# An antibody Fv against a cold shock domain protein

The surface in question is a stretch of beta strands with exposed aromatic side chains, bordered by charged loops and a short helical segment. It belongs to a cold shock domain-containing protein from Chloroflexota, and the binder is an antibody Fv. All structures and binding effects here are computed predictions, not measurements.

Target: MHEYRDRTSECQRCGIPFIWTAGEQRAAGGIEPTRRLCPACAQLLPAVSRERGLVKWYNLRRGYGFISRSTGEDLFFHRDALPADAGAIEPNLLLEYGIEHTAKGPQANQIRVLT

Starting binder: VH: EVQLQESGPSLVKPSQTLSLTCSVTGDSISLDLWSWIRKFPGNKLEYMGYINYDGKTEYHPSLKSRISITRDTSKNQHYLQLSSVTTEDTATYYCANLYTFYWGEGTLVTVSA VL: DIVLTQSPATLSVTPGDSVSLSCRASQSVRRKLHWYQQKSHESPRLLIKYASSSVSGIPSRFSGSGSGTDFTLSINSVETEDFGMYFCQQDKTAPLTFGGGTKLEIK

Structure prediction before any mutation:
Amino acid sequence: MHEYRDRTSECQRCGIPFIWTAGEQRAAGGIEPTRRLCPACAQLLPAVSRERGLVKWYNLRRGYGFISRSTGEDLFFHRDALPADAGAIEPNLLLEYGIEHTAKGPQANQIRVLT
Amino acid sequence: EVQLQESGPSLVKPSQTLSLTCSVTGDSISLDLWSWIRKFPGNKLEYMGYINYDGKTEYHPSLKSRISITRDTSKNQHYLQLSSVTTEDTATYYCANLYTFYWGEGTLVTVSA
Amino acid sequence: DIVLTQSPATLSVTPGDSVSLSCRASQSVRRKLHWYQQKSHESPRLLIKYASSSVSGIPSRFSGSGSGTDFTLSINSVETEDFGMYFCQQDKTAPLTFGGGTKLEIK
């Protein structure tokens, strides 16, 4: 049984104090976000939702590939979303990434390679 | 190397359907996002729509009622159909790969009585 | 639709000059802004992708900058082969849209 109560925090973007309510904490399972943002700043920034998935294939010459996801259809990524120190990108490499919705469909962004 | 080539009639009468083929060599279209773009007289470019690797399409809202983009992966081709054309549809039509940003050579289509 | 406004419409320069071409978006496209060159009777060629990322085979005198709504293509020391049309294009928000173009011509 988890008991939550309202907490005062400071926005890491604008510095104003704000309340992280007991209800919000319960909905998040008590997991504190990596960046503490007030409601206004959180609404101004895109939601950061990260997944983990496995490289399905990557075409080195074309500079893009796809990630197999347990949660949905394959996800496109371009090498420009890879970290500079990514190394060789091979099938079954574990990645962590965000998803950006674009005019060309969903794409992985801010990719990290997990070893 | 991926190469794209547009083909089809250069003259179409008003009210008819414009039909073009994009032939792709050097790769398979089942792995990419393929699109049609047109350039009007006066150098205005208009994006028309695409077909993705999974066969899903997205069309420019202004064309949605009269455009169809399809593919035949066994022939490595994708197709543009634009119905009920008018003289305002006169343009150079390009196929393009929106993942690699490569364009075909373009084909001029004139709509004239 | 996101409107991309390119300025100037025409830019007359002498080879060796350095120039900047502007593209402004009607709303943020973040970094999903790409630059193309199109010479007479040729198809468009990608110069810069994602606002500032280099493209293999494109001379280093071409560079891009900006994010959000204001973007610039810079050509350091224009060469005679650089004259032609330049377009910006966004793919952040459907439908994909192009700017009206800037013509780079010899003075």

Numbering runs sequentially along each chain, with no antibody scheme. Binder residues are labelled VH or VL, and unlabelled ones belong to the target. Each trial mutates the template, the best design so far, which is replaced only when a variant beats it.

## The binder's CDR loops

Trial 1 makes VH L33M + VH K56N + VL K92S, across three CDRs. The starting design has no reliable placement on the target, so the old residues have no known partners. The variant is a poorer predicted binder and is dropped. It cannot be placed either, leaving no contacts to explain why.

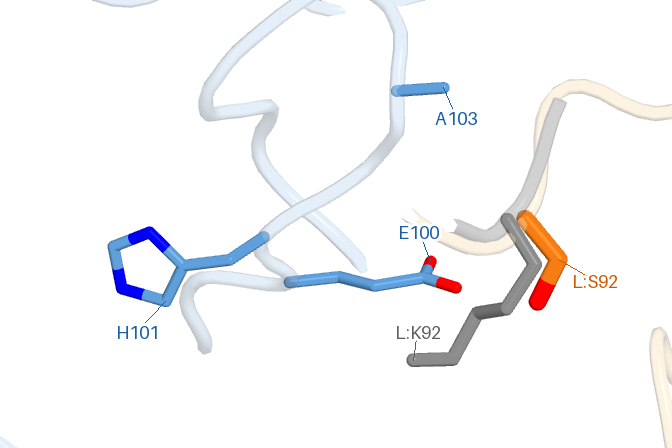
VL K92S near target E100, H101 and A103, with the old side chain in gray, the new in orange and target residues in blue. Each close-up shows one of several predicted models, with close polar atoms joined by dashes; only those that persist from model to model count as bonds in the text.

Trial 2 puts two aromatics into VL CDR3 with VL D91Y + VL A94W, again at positions without assignable contacts. It comes out behind in the prediction, and the template stays. The extra bulk yields no settled binding mode.

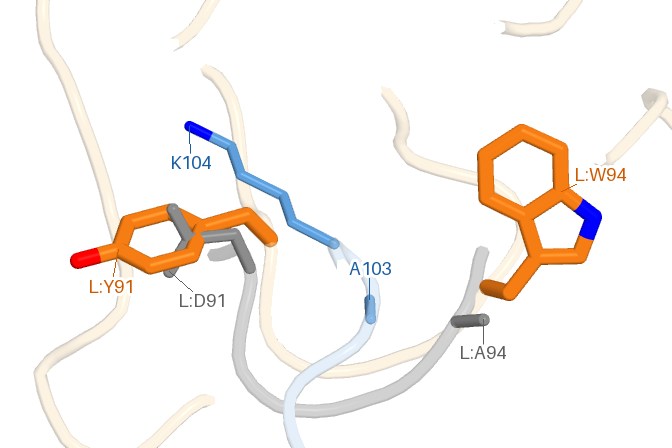
VL D91Y + VL A94W beside target A103 and K104.

Trial 3 replaces a leucine in each CDR3, neither with a known partner: VH L98E + VL L96I. The modelled interface improves, and this becomes the template. A defined pose appears, in which VH E98 lies against target K104, forming a salt bridge and a backbone hydrogen bond, while VL I96 rests against A103 and K104. Giving the lysine both a countercharge and a hydrophobic neighbor plausibly anchors the complex, though the two mutations cannot be credited separately.

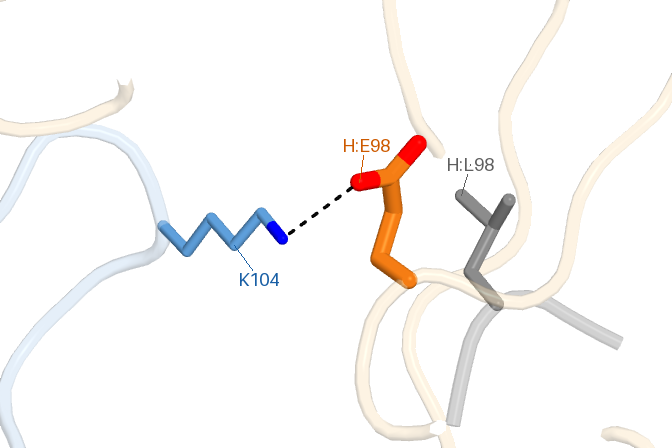
VH L98E next to target K104.

## The aromatic face and the K104 loop

Trial 4 is VH L31I + VH Y99I. The leucine sits against target W57, and the tyrosine nestles among Y64, F66 and F76. The modelled interaction gets weaker, so neither mutation is kept. The pose becomes uncertain, perhaps because isoleucine cannot cover three aromatic rings as a broad tyrosine does.

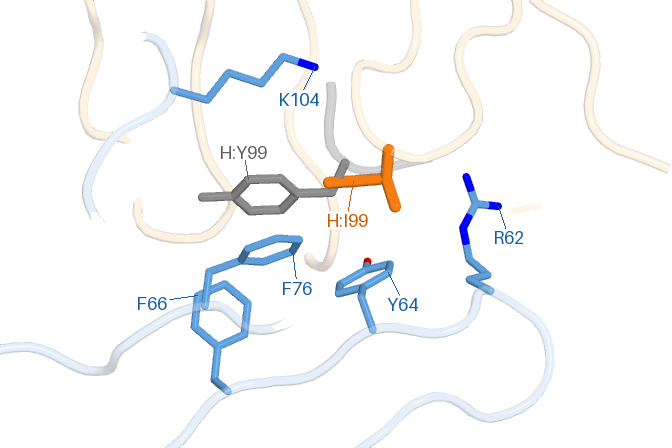
VH Y99I with target R62, Y64, F66, F76 and K104.

Trial 5 combines VH L33Y + VH F101R + VL I96F. VH L33 leans on target K104, VH F101 grazes it, and VL I96 contacts both it and A103. The combination is predicted to be strongly deleterious and is discarded. No dependable pose remains. Two larger rings may crowd the lysine, and the arginine may repel it.

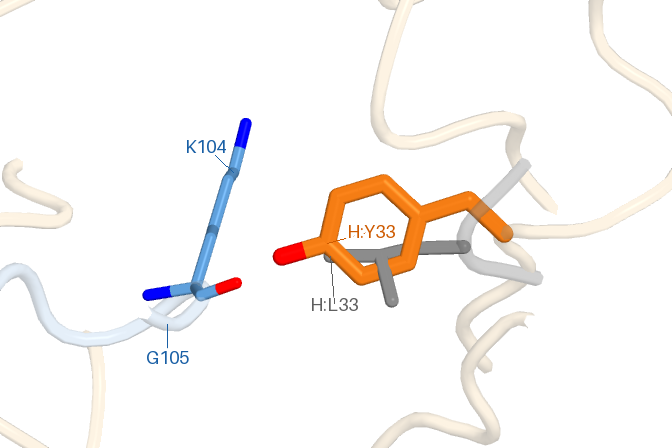
VH L33Y near target K104 and G105, with the variant overlaid on the earlier design's pose.

In trial 6, VH D32R + VH F101L alters two residues that only skim the target, at Y64 and K104 respectively. The variant falls far behind in the prediction and is set aside. It has no clear placement, a loss that such light contacts do not explain. A new positive charge near target R62 could be unwelcome.

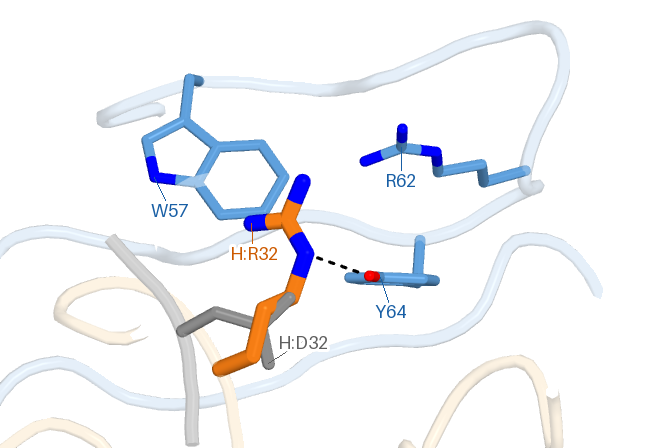
VH D32R with target W57, R62 and Y64.

Trial 7, VH Y99K + VH F101N, replaces the tyrosine in the target's aromatic cluster and the phenylalanine at the edge of K104. The modelled interface deteriorates sharply, and the template stands. The binder again fails to settle, probably in part because a flexible, charged lysine is a poor substitute for a ring on that surface.

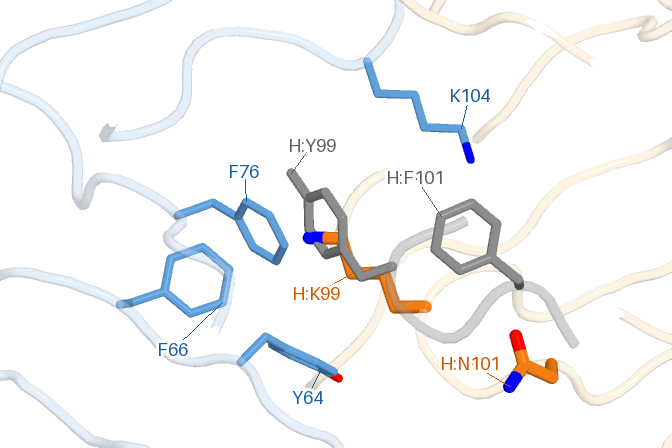
VH Y99K + VH F101N with target Y64, F66, F76 and K104.

Trial 8 makes VH L31I + VH E98L + VH Y99L, changing the partners of target W57, K104 and the aromatic cluster, in that order. The result is a much poorer predicted binder and goes no further. Its pose is unresolved. Removing both the salt bridge and the tyrosine ring likely takes away two supports at once.

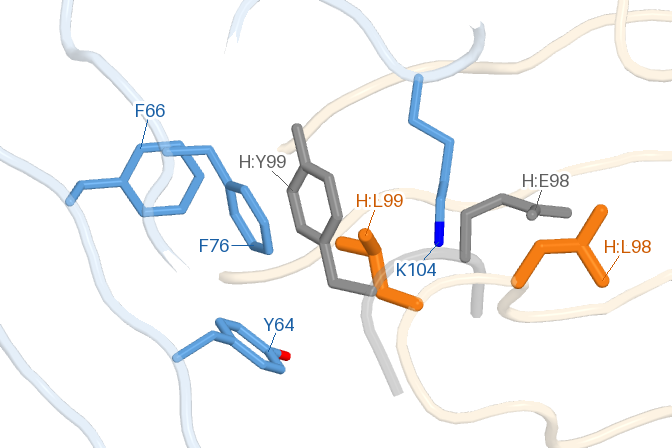
VH Y99L + VH E98L with target Y64, F66, F76 and K104.

Trial 9 pairs VH E98Y + VL T93W. The glutamate is salt-bridged to target K104, while the threonine just brushes A103. The modelled interaction gets far weaker, and the pair is rejected. Once more no pose can be trusted. Tyrosine, like leucine, cannot balance the lysine's charge, although the bulky tryptophan may share the blame.

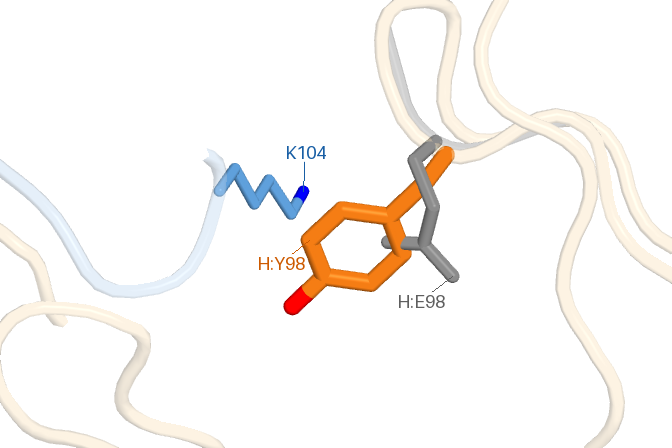
VH E98Y beside target K104, with the variant superimposed on the earlier design's pose.

## The rim of the site

Trial 10 is VH T100E + VL K32H. The threonine lies against target R62 and Y64. The lysine forms a salt bridge with target E100, contacts T102 and hydrogen-bonds to Q107. This variant comes out ahead in the prediction and takes over as template.

VH E100 keeps the threonine's contacts and adds a salt bridge to R62. VL H32 rests against target E100 and hydrogen-bonds to it, and VL K92 now contacts that glutamate too, while VH Y53 loses a hydrogen bond to the D74 backbone. Pairing the arginine with an acid is a plausible source of the gain, but the histidine may also contribute.

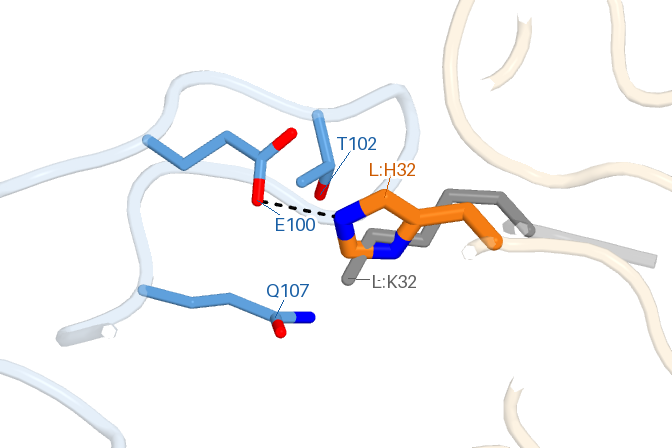
VL K32H with target E100, T102 and Q107.

Trial 11 introduces VL S28E + VL A94F. The serine has no lasting contact with the target, and the alanine only grazes A103. The pair is predicted to be neutral, leaving the template unchanged. VL E28 finds no partner, and VL F94 settles against A103, which apparently offers too little surface to matter.

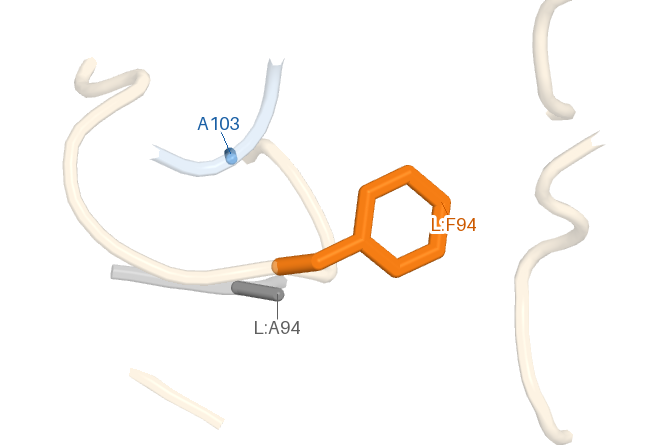
VL A94F beside target A103.

Trial 12 makes VH D54N + VH F101D + VL S54R. The aspartate sits near the like-charged target E73, the phenylalanine skims K104, and the serine has no steady partner. The modelled interaction gets stronger, and all three are carried forward.

VH N54 hydrogen-bonds to E73, so a likely repulsion becomes an attraction. VL R54 makes a backbone hydrogen bond with R79, while VH D101 has no persistent target contact. Elsewhere, VL Y50 gains a hydrogen bond to Q107, and VH Y102 gains one to R62, taking over from VH E100 in packing against that arginine. The old phenylalanine is evidently dispensable here, which suggests its loss alone does not account for trials 5 to 7.

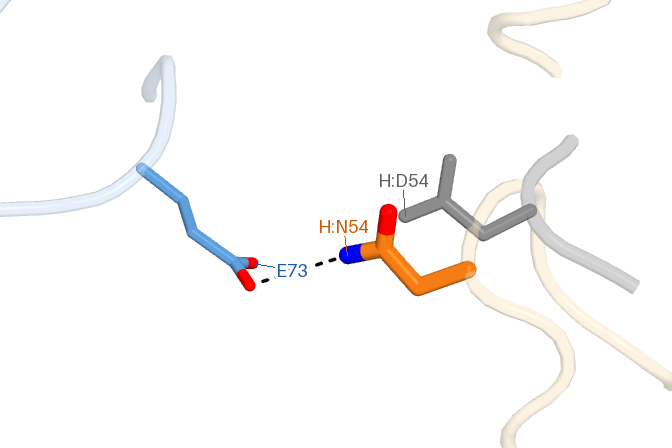
VH D54N next to target E73.

## Across the aromatic face and its borders

Trial 13 combines VH Y99L + VL R30S + VL S53E. The tyrosine occupies the target's aromatic cluster, the arginine is salt-bridged to target E100, and the serine hydrogen-bonds to R79. The modelled interface deteriorates badly, so the template is retained.

The binder shifts. VH L99 makes no steady contact, VL S30 hardly reaches target E100, and VL E53 lands near the like-charged D80. New bonds from VH D27 to R62 and from VH D32 to Y64 do not appear to compensate. Any of the three mutations could be costly.

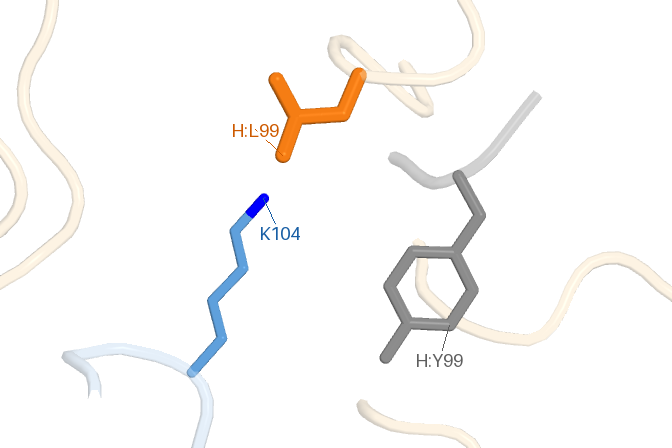
VH Y99L and target K104, with the old binder overlaid on the new pose.

Trial 14 is VH L31I + VL T93R. The leucine now lies against target W57 and F66, and the threonine brushes A103. The variant is a better predicted binder and becomes the template.

Both new residues keep essentially the old contacts, while VH E98 and VH Y102 lose packing against K104 and R62, so the contacts do not explain the gain. Since VH I31 is tolerated here, the accompanying mutations are the likelier culprits in trials 4 and 8.

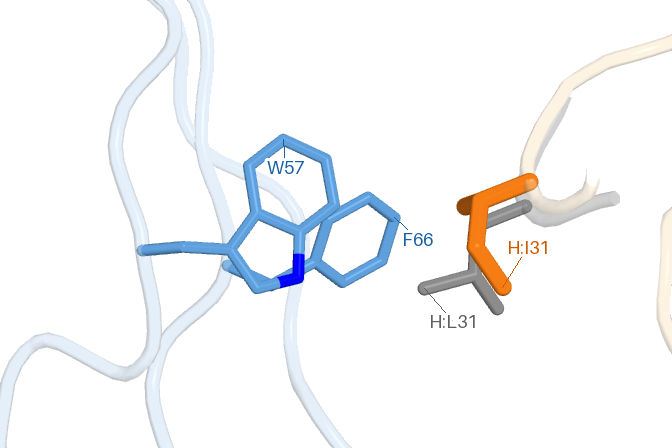
VH L31I with target W57 and F66, with the old binder superimposed on the new pose.

Trial 15 makes three conservative swaps, VH Y99W + VH E100D + VL H32Y. The tyrosine contacts target Y64, F66 and F76, and the histidine engages target E100. VH E100 hydrogen-bonds to N59, Y64 and, through a backbone bond, R62, with which it also forms a salt bridge. The set is predicted to be deleterious and is not adopted.

VH W99 keeps the aromatic contacts and adds K104, while VL Y32 keeps the hydrogen bond and adds contact with T102. The shorter VH D100, however, loses the salt bridge and the bond to N59. That lost reach may be the cause, though VH I31 and VH Y53 also slip off W57 and F66.

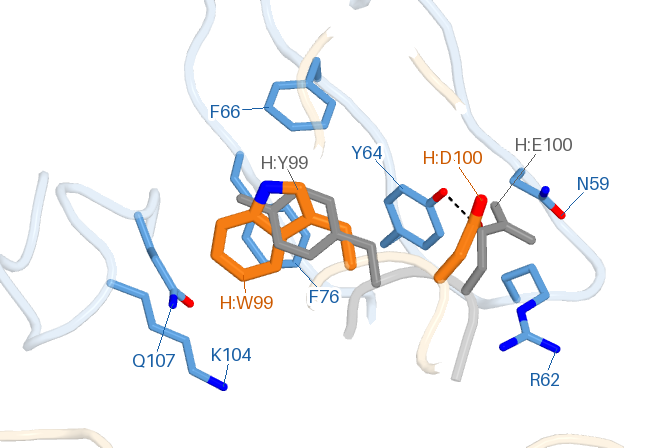
VH Y99W + VH E100D with target N59, R62, Y64, F66, F76, K104 and Q107.

Trial 16 replaces a tyrosine in each chain: VH Y50G + VL Y50E. VH Y50 flanks target K104 and hydrogen-bonds to the A103 backbone, while VL Y50 lies against H78 and D80 and hydrogen-bonds to Q107. The variant comes out far behind in the prediction and is discarded.

The glycine has no steady contact, and the glutamate only grazes D80, a fellow acid. The pose shifts, trading contacts with F66, N59 and R79 for new ones elsewhere. Each tyrosine offers both a broad ring and a hydrogen bond, and together they probably help orient the Fv.

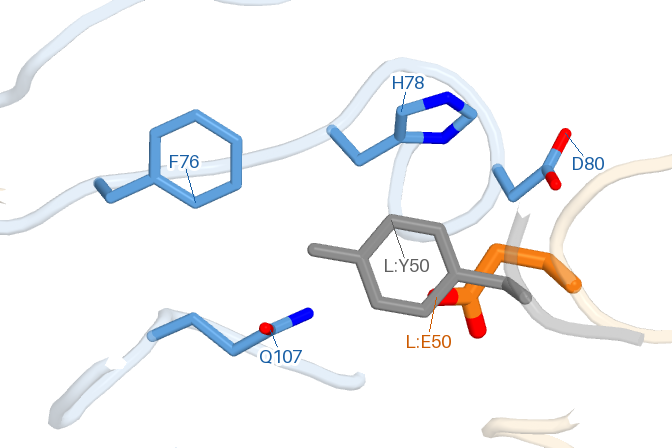
VL Y50E with target F76, H78, D80 and Q107.

Trial 17 is VH E100T + VL R30K. The glutamate bonds to target N59, R62 and Y64, and the arginine lies along target E100 in a salt bridge. The modelled interaction gets weaker, and the template holds.

VL K30 keeps the salt bridge but loses the packing, and VH T100 merely rests against Y64. A little extra packing appears elsewhere. Together with trials 10 and 15, this suggests that VH position 100 needs both glutamate's charge and its length, though no trial changes it alone.

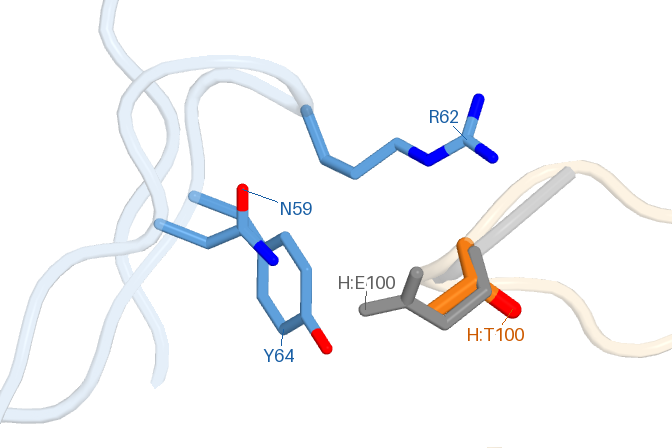
VH E100T with target N59, R62 and Y64.

## The whole interface

The best design is the one from trial 14, a far better predicted binder than the start, with a confidently modelled interface. It carries VH L31I + D54N + L98E + T100E + F101D and VL K32H + S54R + T93R + L96I.

Final binder: VH: EVQLQESGPSLVKPSQTLSLTCSVTGDSISIDLWSWIRKFPGNKLEYMGYINYNGKTEYHPSLKSRISITRDTSKNQHYLQLSSVTTEDTATYYCANEYEDYWGEGTLVTVSA VL: DIVLTQSPATLSVTPGDSVSLSCRASQSVRRHLHWYQQKSHESPRLLIKYASSRVSGIPSRFSGSGSGTDFTLSINSVETEDFGMYFCQQDKRAPITFGGGTKLEIK

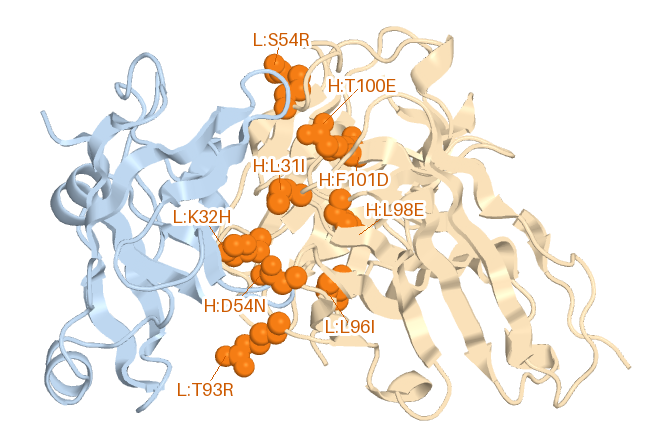
The final complex, with the target in pale blue, the binder in pale orange and side chains that differ from the start as orange spheres.

The predictions favor surrounding target K104 with acids, VH E98 and VL D91, and with packing from VH L33, VH Y50 and VL I96. On the target's aromatic face they favor a ring at VH 99, preferably tyrosine, supported by VH I31 and VH Y53.

Around the rim, they favor glutamate at VH 100 for target R62, N59 and Y64, and a neutral hydrogen-bond donor at VH 54 for E73. The target's acids are met by bases, with VL R30 and VL K92 at E100, joined by VL H32, and VL R31 at D80. VL Y50 covers H78 and Q107, while VL S53 and VL R54 hydrogen-bond to R79.

Because mutations were always made in groups, these preferences are inferences. The predictions argue against crowding K104 or removing its countercharge, placing acids near E73 or D80, shortening VH E100, and giving up the aromatic rings at VH 99 and at position 50 of both chains.